Side-chain choices in a minibinder for pyridoxine/pyridoxamine 5'-phosphate oxidase

The target is a bacterial pyridoxine/pyridoxamine 5'-phosphate oxidase.

Target sequence: MENFSEKIQSLRNEYSDLDLTSEDLNQDPITQFTKWLDEAIETQIYEPNAMVLATVDDNAPRSRYVLFKNIVNDNLIFHTHYESPKAVEIFANPNVSGIFYWAEIHRQVRFQGIARKADSQVSDEYFKTRPRGGQLSALASAQSNIISSREDVTNKIDELEKEYEGKEIPRPDFWGGFAIEVNYWEFWQGRRNRTHDRFCYKPEDNSWKIERMSP

Starting binder sequence: GPVRVRLTVMGEPYEFVAYTDAEIEEIILDLADMTEEAQKAGAPEADIKRLQRAILRLFWVLAGDDDYN

The two are predicted to dock like this:
């Protein structure tokens, strides 16, 4: 019988024959990231915009999946409730890191950066793209502490629908974006024979220095 | 992925799973019914608040919260 360790240690994947050279890389890491994201989308990878986001909570690392949604002024954007644990952690310590993993094409994109509350205009513009029912649900959530019955829910939604008929629904201030200003990128390509390609981008003046990393 | 709600009310565990916005809306209504029943049954304030917070979270998910947390 295979014990737990043997079962885990026996897991194997086939890696790609593709390699990554410095000539293949875009000098702009945002352009490089979007190229790889587009390729992940074309391969039909499940939720290719999902990333693990790491935050700091009083010197302890915390992490969870979030959905990357946009690039604004070279910042990565995601949205959350500003009172969520990750948001509280970011407000206390803005240092974050993240990783995208596209297993089917054996790629990882890693980054480090500084996260801050996105400008309200960025958050407002995204909120406008949400279905109207979702916008109304956002407003309804501000009054959940009075929900004590099914009728309370339906009455609140009916009231908001009536109030905002023919009007734009405002974004509640407790919900919006974070903008991540990235200051370190890493692009990793898995290869057959376990000598994987890994390149990092580090800021240098007003540009990026690209270096191959050890596997 | 699906939205999951897990909570304990008056010592009893409950779990809800939703794959669509319509299913989330149904769970909101079910949690609201549970809140009313729990209040009538004299449930602790902590249980009532837990149910109400779950409703709030689900409204937030319908609003497009991109958080898996």
């Amino acid at each position: 019988m295979e014990n737990f360790s043997e079962k885990i240690q026996s897991l194997r994947n086939e890696y790609s024959d593709l390699d990554l050279t410095s000539e293949d890389l875009n000098q702009d890491p945002i352009t490089q990231f979007t190229k790889w994201l587009d390729e992940a989308i074309e391969t039909q990878i499940y939720e290719p915009n999902a990333m693990v986001l790491a935050t700091v909570d009083d010197n302890a690392p915390r992490s969870r999946y979030v959905l990357f949604k946009n690039i604004v002024n070279d910042n990565l954007i995601f949205h959350t409730h500003y009172e969520s644990p990750k948001a509280v952690e970011i407000f206390a310590n803005p240092n974050v890191s993240g990783i995208f993993y596209w297993a089917e094409i054996h790629r990882q994109v890693r980054f480090q950066g500084i996260a801050r509350k996105a400008d309200s205009q960025v958050s407002d513009e995204y909120f406008k793209t949400r279905p109207r029912g979702g916008q109304l649900s956002a407003l309804a959530s501000a009054q959940s502490n009075i929900i004590s019955s099914r009728e309370d829910v339906t009455n609140k939604i009916d009231e908001l629908e009536k109030e905002y008929e023919g009007k734009e629904i405002p974004r509640p201030d407790f919900w919006g974006g974070f903008a991540i200003e990235v200051n370190y990128w890493e692009f990793w390509q898995g290869r057959r024979n376990r000598t994987h390609d890994r390149f990092c981008y580090k800021p240098e003046d007003n540009s990026w220095k690209i270096e191959r990393m050890s596997p | 992925g699906p939205v999951r709600v897990r909570l304990t009310v008056m010592g009893e565990p409950y779990e809800f799973v939703a794959y669509t916005d319509a299913e989330i809306e149904e769970i909101i209504l079910d949690l609201a019914d549970m809140t009313e029943e729990a209040q009538k049954a004299g449930a602790p304030e902590a249980d009532i608040k837990r149910l109400q917070r779950a409703i709030l979270r689900l409204f937030w998910v319908l609003a497009g919260d991109d958080d898996y947390n």

All structures and binding effects described here are computed, and none is measured.

The first trial is Ile55→His + Leu56→Tyr, after which predicted affinity is greatly reduced. In the starting design, our template (the best design so far), these neighbors in the binder's second helix rest against the target's Ile147 and Ser141, respectively. The variant has no reliable binding pose. Bulkier, more polar rings may fit poorly here, though we cannot blame either one alone.

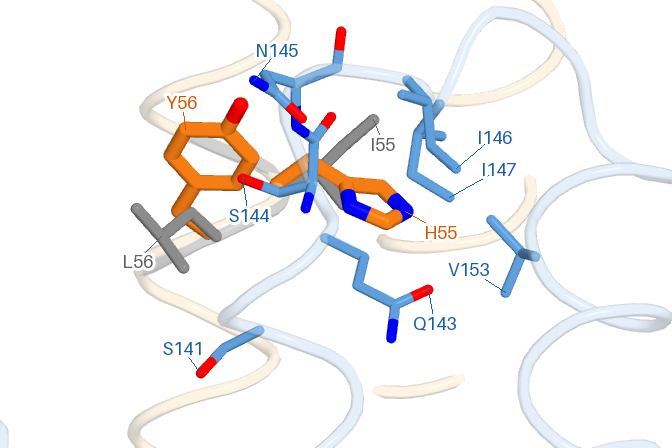
Ile55→His + Leu56→Tyr laid onto the template's pose near target Ser141 and Ile147, with old side chains gray, new ones orange and target residues blue. In every panel, a dashed line is a polar contact in that particular model; the description keeps to bonds found in a majority of the models.

Next we try Leu29→Glu, and modelled binding drops sharply. Leu29, in the binder's first helix, lies against the target's Arg150 and Val153. Glutamate might seem a natural partner for arginine, but the complex can no longer be placed with confidence. The likely lesson is that this position needs a nonpolar surface for the valine and the arginine's hydrocarbon stem.

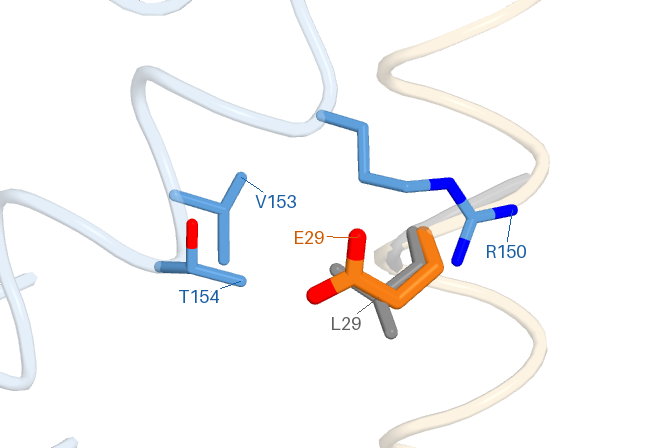
Leu29→Glu laid onto the template's pose, beside target Arg150, Val153 and Thr154.

Carrying Glu36→Leu + Leu56→Asn, the binder forms a predicted interaction that roughly matches the template's. Glu36, in the first helix, has a backbone hydrogen bond with target Ser148 and touches Ser149, but sits near the like charge of Glu151. Leucine gives up both the hydrogen bond and the charge, and lies along Ile147, Ser148 and Ser149. Asn56 stays against target Ser141 and adds a hydrogen bond to Asn145. The pose shifts, and gains and losses appear to cancel, so we keep the template.

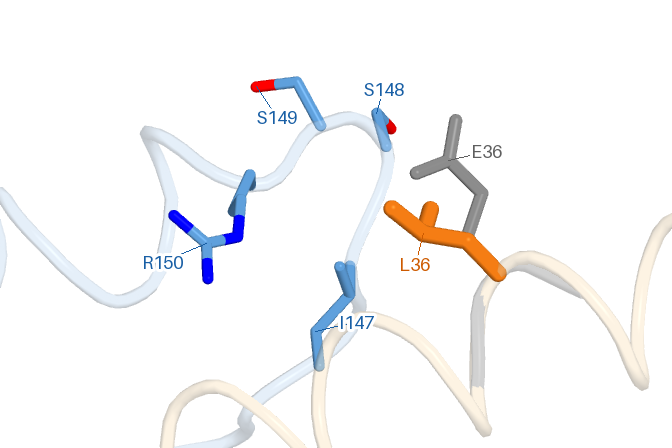
Glu36→Leu, with the old binder laid onto the new pose, beside target Ile147, Ser148 and Ser149.

As a variant of the template, Glu36→Phe is predicted to be about as effective a binder. Phenylalanine keeps the backbone bond to target Ser148 and the contact with Ser149, while the binder's Asp66 loses a hydrogen bond to target His79. Removing the charge near target Glu151 brings no net benefit, which suggests that the repulsion is minor.

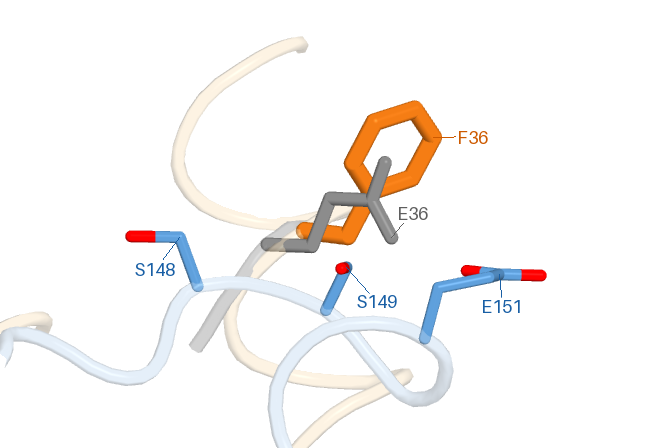
Glu36→Phe beside target Ser148, Ser149 and Glu151.

Given Leu29→Gln, the variant is expected to fall short of the template. Glutamine reaches the same target residues, Arg150 and Val153, so the contacts alone do not explain the loss. Together with the glutamate result, it suggests that polarity is costly here and a negative charge more costly still.

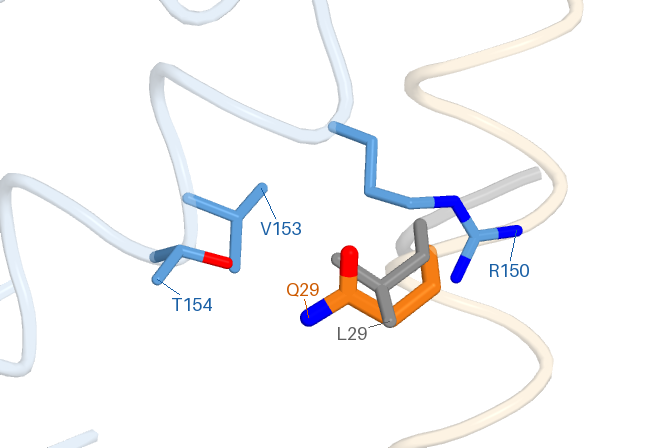
Leu29→Gln beside target Arg150, Val153 and Thr154.

Gln52→Arg probably makes a better binder, according to the prediction. Gln52, in the second helix, hydrogen-bonds to the backbone of target Ile147. Arginine keeps that bond, adds bonds to the Asn145 backbone and to Ser148, and lies along Ser144, Asn145 and Ile146. Its reach and its hydrogen-bond donors plausibly suit the oxygen atoms of this loop, outweighing contacts lost at the binder's Gly1 and Thr35. This variant becomes the template.

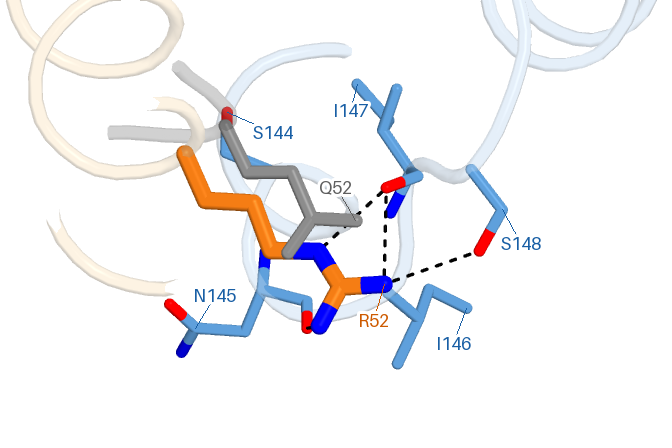
Gln52→Arg with the target stretch from Ser144 to Ser148.

After Arg52→Ile + Leu56→Lys, computed affinity is reduced. Isoleucine has no side-chain donor and only grazes target Asn145 and Ile147. Lys56 makes only glancing contact with target Ser141 and Asn145, whereas leucine rests on Ser141 and Ser144. The binder's Gln39 also loses its bond to target Ser148. A looser grip on the loop is a likely cause, although both substitutions may contribute.

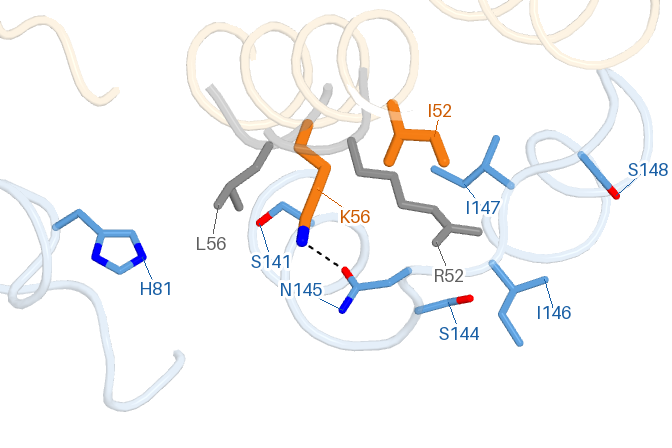
Arg52→Ile + Leu56→Lys with target Ser141 and the stretch from Ser144 to Ser148.

We try Ala63→Leu, and binding drops in the model. Ala63, at the end of the second helix, touches target Ala138. Leucine also reaches Phe127, Arg130, Gly134 and Trp175, and its backbone bonds to Arg130. However, the binder's Arg52 lets go of target Asn145, and Leu56 lets go of Ser144. The larger side chain may lever the helix away from the loop, a reminder that more local contact need not improve the whole interface.

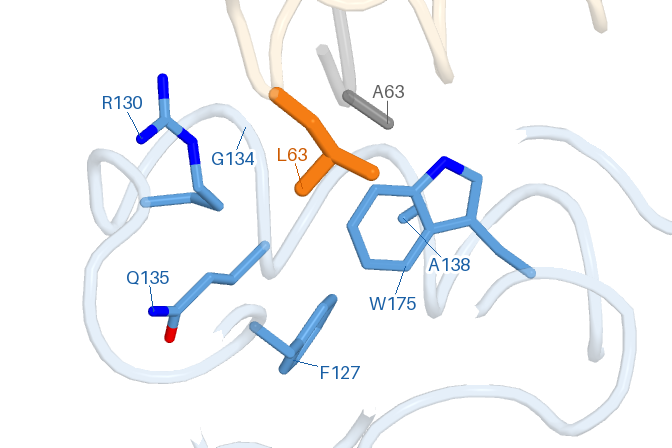
Ala63→Leu among target Phe127, Arg130, Gly134, Ala138 and Trp175.

With Phe59→Arg + Leu62→His, the predicted interaction is far weaker than the template's. Both positions in the second helix face a target helix, with Phe59 covering Ser137, Ala140 and Ser141, and Leu62 meeting Ser137. No dependable pose emerges for the variant. These small target residues probably favor a nonpolar cover and offer little to compensate for burying a charge.

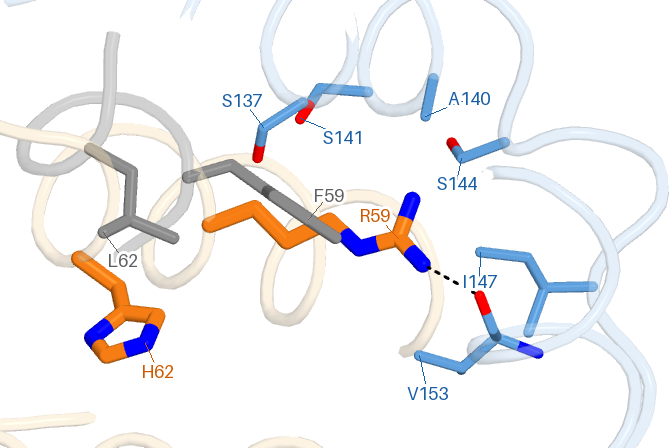
Phe59→Arg + Leu62→His near target Ser137, Ala140 and Ser141.

Relative to the template, Asp30→Tyr + Arg52→Leu is a much weaker binder in the prediction. Tyrosine cannot form the salt bridge that Asp30 makes from the first helix to target Arg150, and leucine cannot supply arginine's hydrogen bonds to the loop. The pose becomes uncertain. Separate polar anchors are removed together, so their individual worth remains unknown.

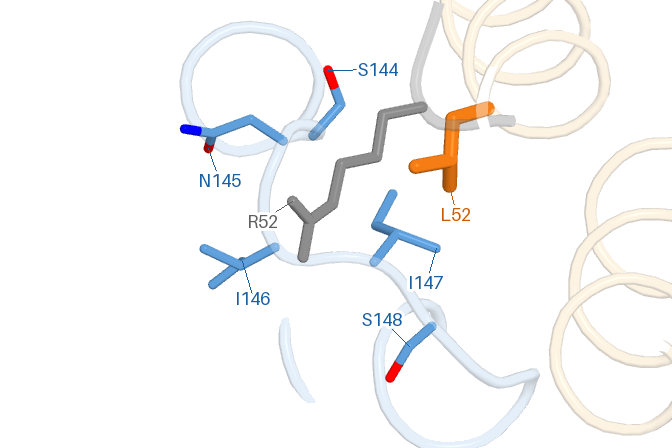
Arg52→Leu with the target stretch from Ser144 to Ser148.

Given Phe59→His + Leu62→Ser, the variant is expected to fall far short of the template. Again no trustworthy pose is found. Histidine keeps a ring where phenylalanine covers target Ser137, Ala140 and Ser141, but it is more polar, and serine removes most of leucine's bulk. Both polar pairs tried here point to a need for nonpolar contact at one or both positions.

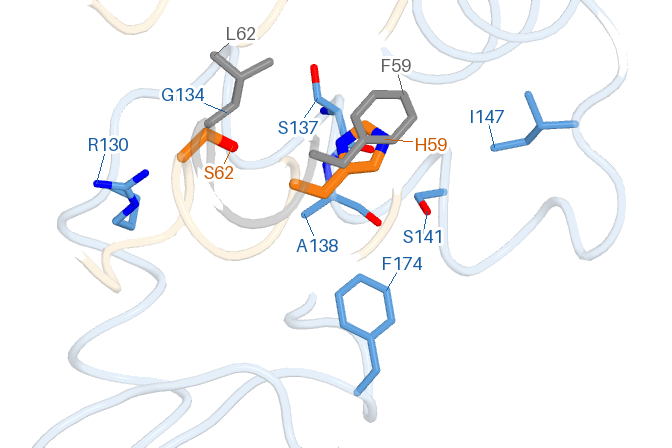
Phe59→His + Leu62→Ser near target Ser137, Ala138 and Ser141.

Tyr68→Phe is probably a neutral change for modelled binding. Tyr68, in the binder's tail, hydrogen-bonds to target Glu47 and lies against Glu47 and Tyr65. Without the hydroxyl, the ring keeps no lasting contact with the target. Since little changes overall, this end of the tail seems to contribute little, and the template stays.

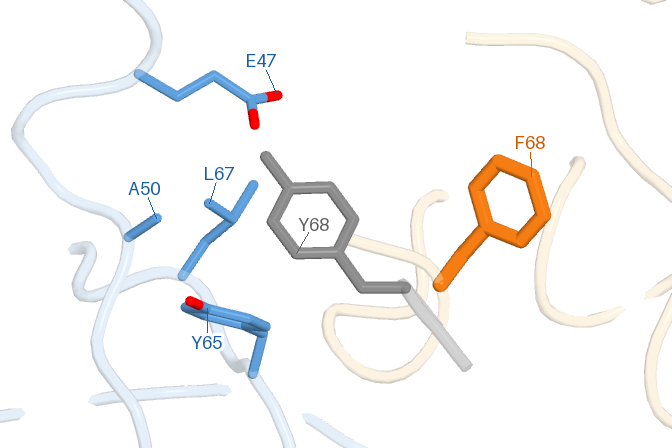
Tyr68→Phe near target Glu47, Ala50, Tyr65 and Leu67.

Predicted affinity after Ala32→Leu + Trp60→Glu is greatly reduced. Ala32, in the first helix, sits against target Ser149, and Trp60, in the second, lies against His81 and Trp175. The variant does not settle into a credible pose. Leucine may crowd its site, or glutamate may be repelled by the target's nearby Glu83, and this trial cannot separate the two.

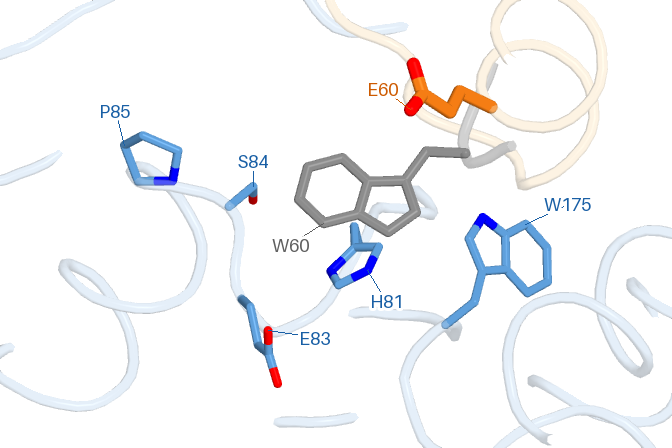
Trp60→Glu near target His81, Glu83 and Trp175.

We try Glu36→Lys + Arg52→Gln, and computed binding drops. Lys36 keeps the contact with target Ser149 and makes a backbone bond with Ser148, but forms no salt bridge with Glu151. Gln52 retains only the bond to the target's Ile147 backbone. Because the earlier trial favors arginine over glutamine and position 36 appears tolerant, the reversal at 52 is the likelier cause.

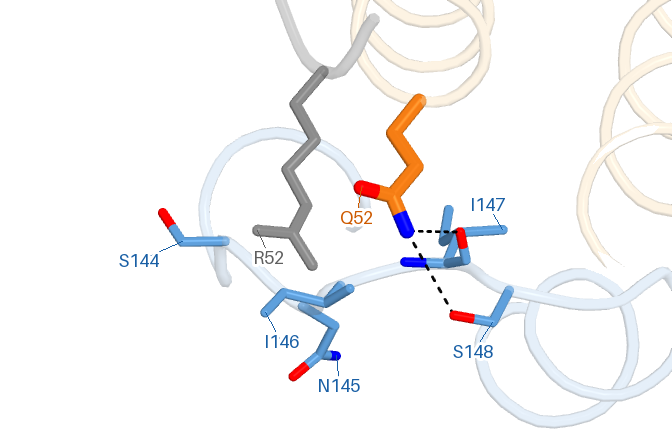
Arg52→Gln with the target stretch from Ser144 to Ser148.

Carrying Asp65→Glu, the binder forms an interaction predicted to be on a par with the template's. Asp65, in the tail, touches and hydrogen-bonds to target Thr80. The longer glutamate loses that partner and merely brushes Trp175. The Thr80 bond therefore looks dispensable, and the template is unchanged.

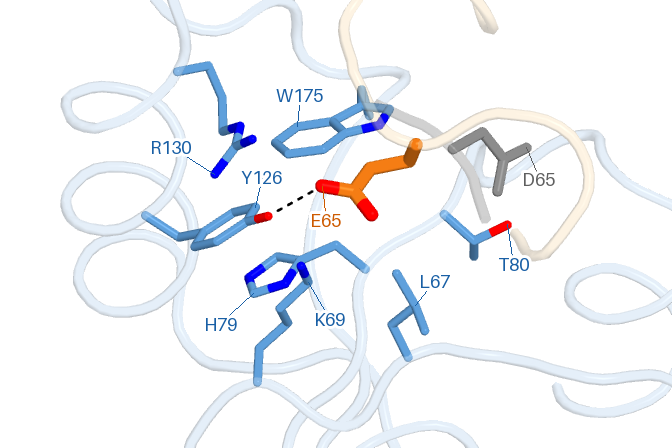
Asp65→Glu near target Thr80 and Trp175.

Compared with the template, Trp60→Arg + Ala63→Leu is modelled as a much weaker binder. Arg60 hydrogen-bonds to target His81 and touches Phe174 in place of Trp175, while Leu63 again reaches Phe127, Arg130 and Trp175. The binder's Asp65 gains salt bridges to target Lys69 and Arg130, but Arg52 loses Asn145 and Phe59 loses Ala140. This resembles the disturbance caused by Leu63 alone, although the penalty is larger and arginine may share in it.

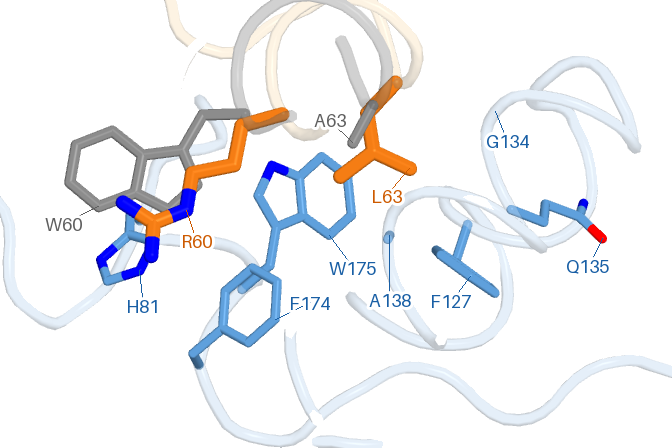
Trp60→Arg + Ala63→Leu among target His81, Phe127, Ala138, Phe174 and Trp175.

Given Leu56→Arg + Phe59→Met, the variant is expected to surpass the template. Arg56 keeps leucine's contact with target Ser144 but leaves Ser141, and Met59 covers the same Ser137, Ala140 and Ser141 as phenylalanine. No new contact accounts for the gain. Flexible, nonpolar methionine may fit this surface more comfortably, but neither substitution is tested alone. Both enter the template.

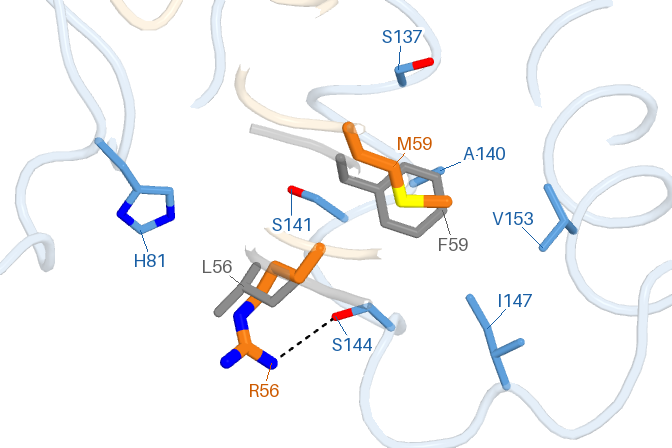
Leu56→Arg + Phe59→Met near target Ser137, Ala140, Ser141 and Ser144.

Ala18→Met + Trp60→Arg probably gives a better binder, by prediction. Position 18, in the binder's second strand, has no persistent target contact before or after. Trp60 touches target His81 and hydrogen-bonds to Ser141. Arginine keeps that bond, lies against Ser141 and Phe174, and forms a salt bridge with Glu83, while the binder's Arg52 loses its hold on target Asn145 and Ile146. The salt bridge is a plausible source of the gain, though an indirect effect of Met18 cannot be excluded. Recall that Arg60 makes no such bridge in the variant with Leu63, so its value seems to depend on its neighbors. Both substitutions are carried forward.

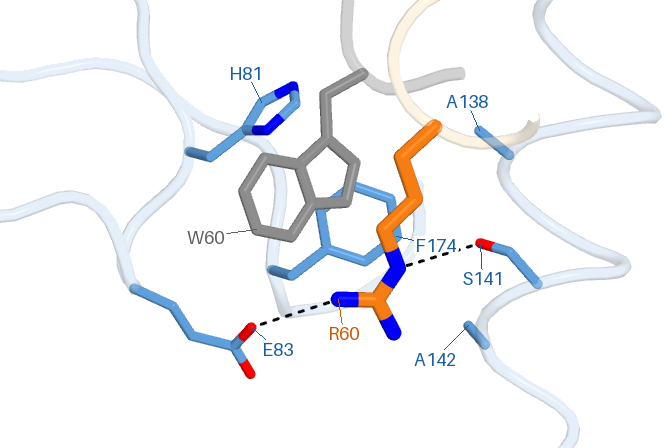
Trp60→Arg near target His81, Glu83, Ser141 and Phe174.

The best design overall thus carries Ala18→Met + Gln52→Arg + Leu56→Arg + Phe59→Met + Trp60→Arg. It is predicted to bind far better than the starting design, with a confidently modelled interface.

Final binder sequence: GPVRVRLTVMGEPYEFVMYTDAEIEEIILDLADMTEEAQKAGAPEADIKRLRRAIRRLMRVLAGDDDYN

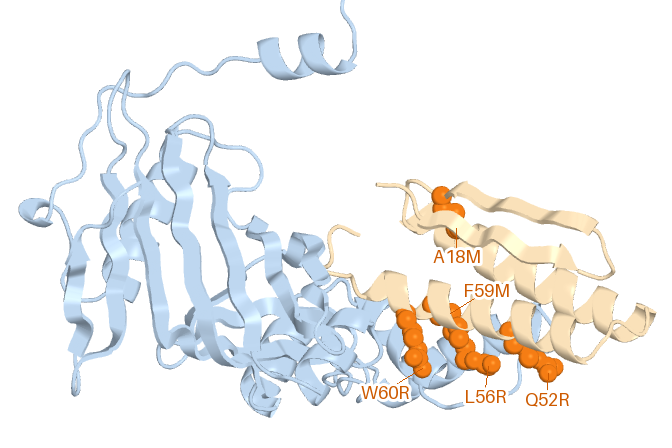
The whole final complex, with the target pale blue, the binder pale orange and the side chains that differ from the start as orange spheres.

For this target, the predictions favor nonpolar contacts flanked by well-placed charges. In the binder's first helix, they favor leucine at 29 against target Arg150 and Val153, with Asp30 and Asp33 retained as salt-bridge partners for Arg150. In the second helix, the clearest preference is arginine at 52, which donates hydrogen bonds to the target's Ile147 backbone and Ser148. The best design also has nonpolar Ile55 against target Ile147, Met59 and Leu62 over the helix from Ser137 to Ser141, and a small alanine at 63. Arginines at 56 and 60 are favored only as parts of pairs, with Arg60 reaching target Glu83 and Arg56 making no steady contact in the final complex.

Positions 36, 65 and 68 appear to tolerate the replacements tried. The predictions argue against polar side chains at 29, leucine's bulk at 63 and giving up arginine at 52. On the less direct evidence of paired substitutions, they also disfavor polar residues at 59 and 62, bulky rings at 55 and 56, and a negative charge at 60.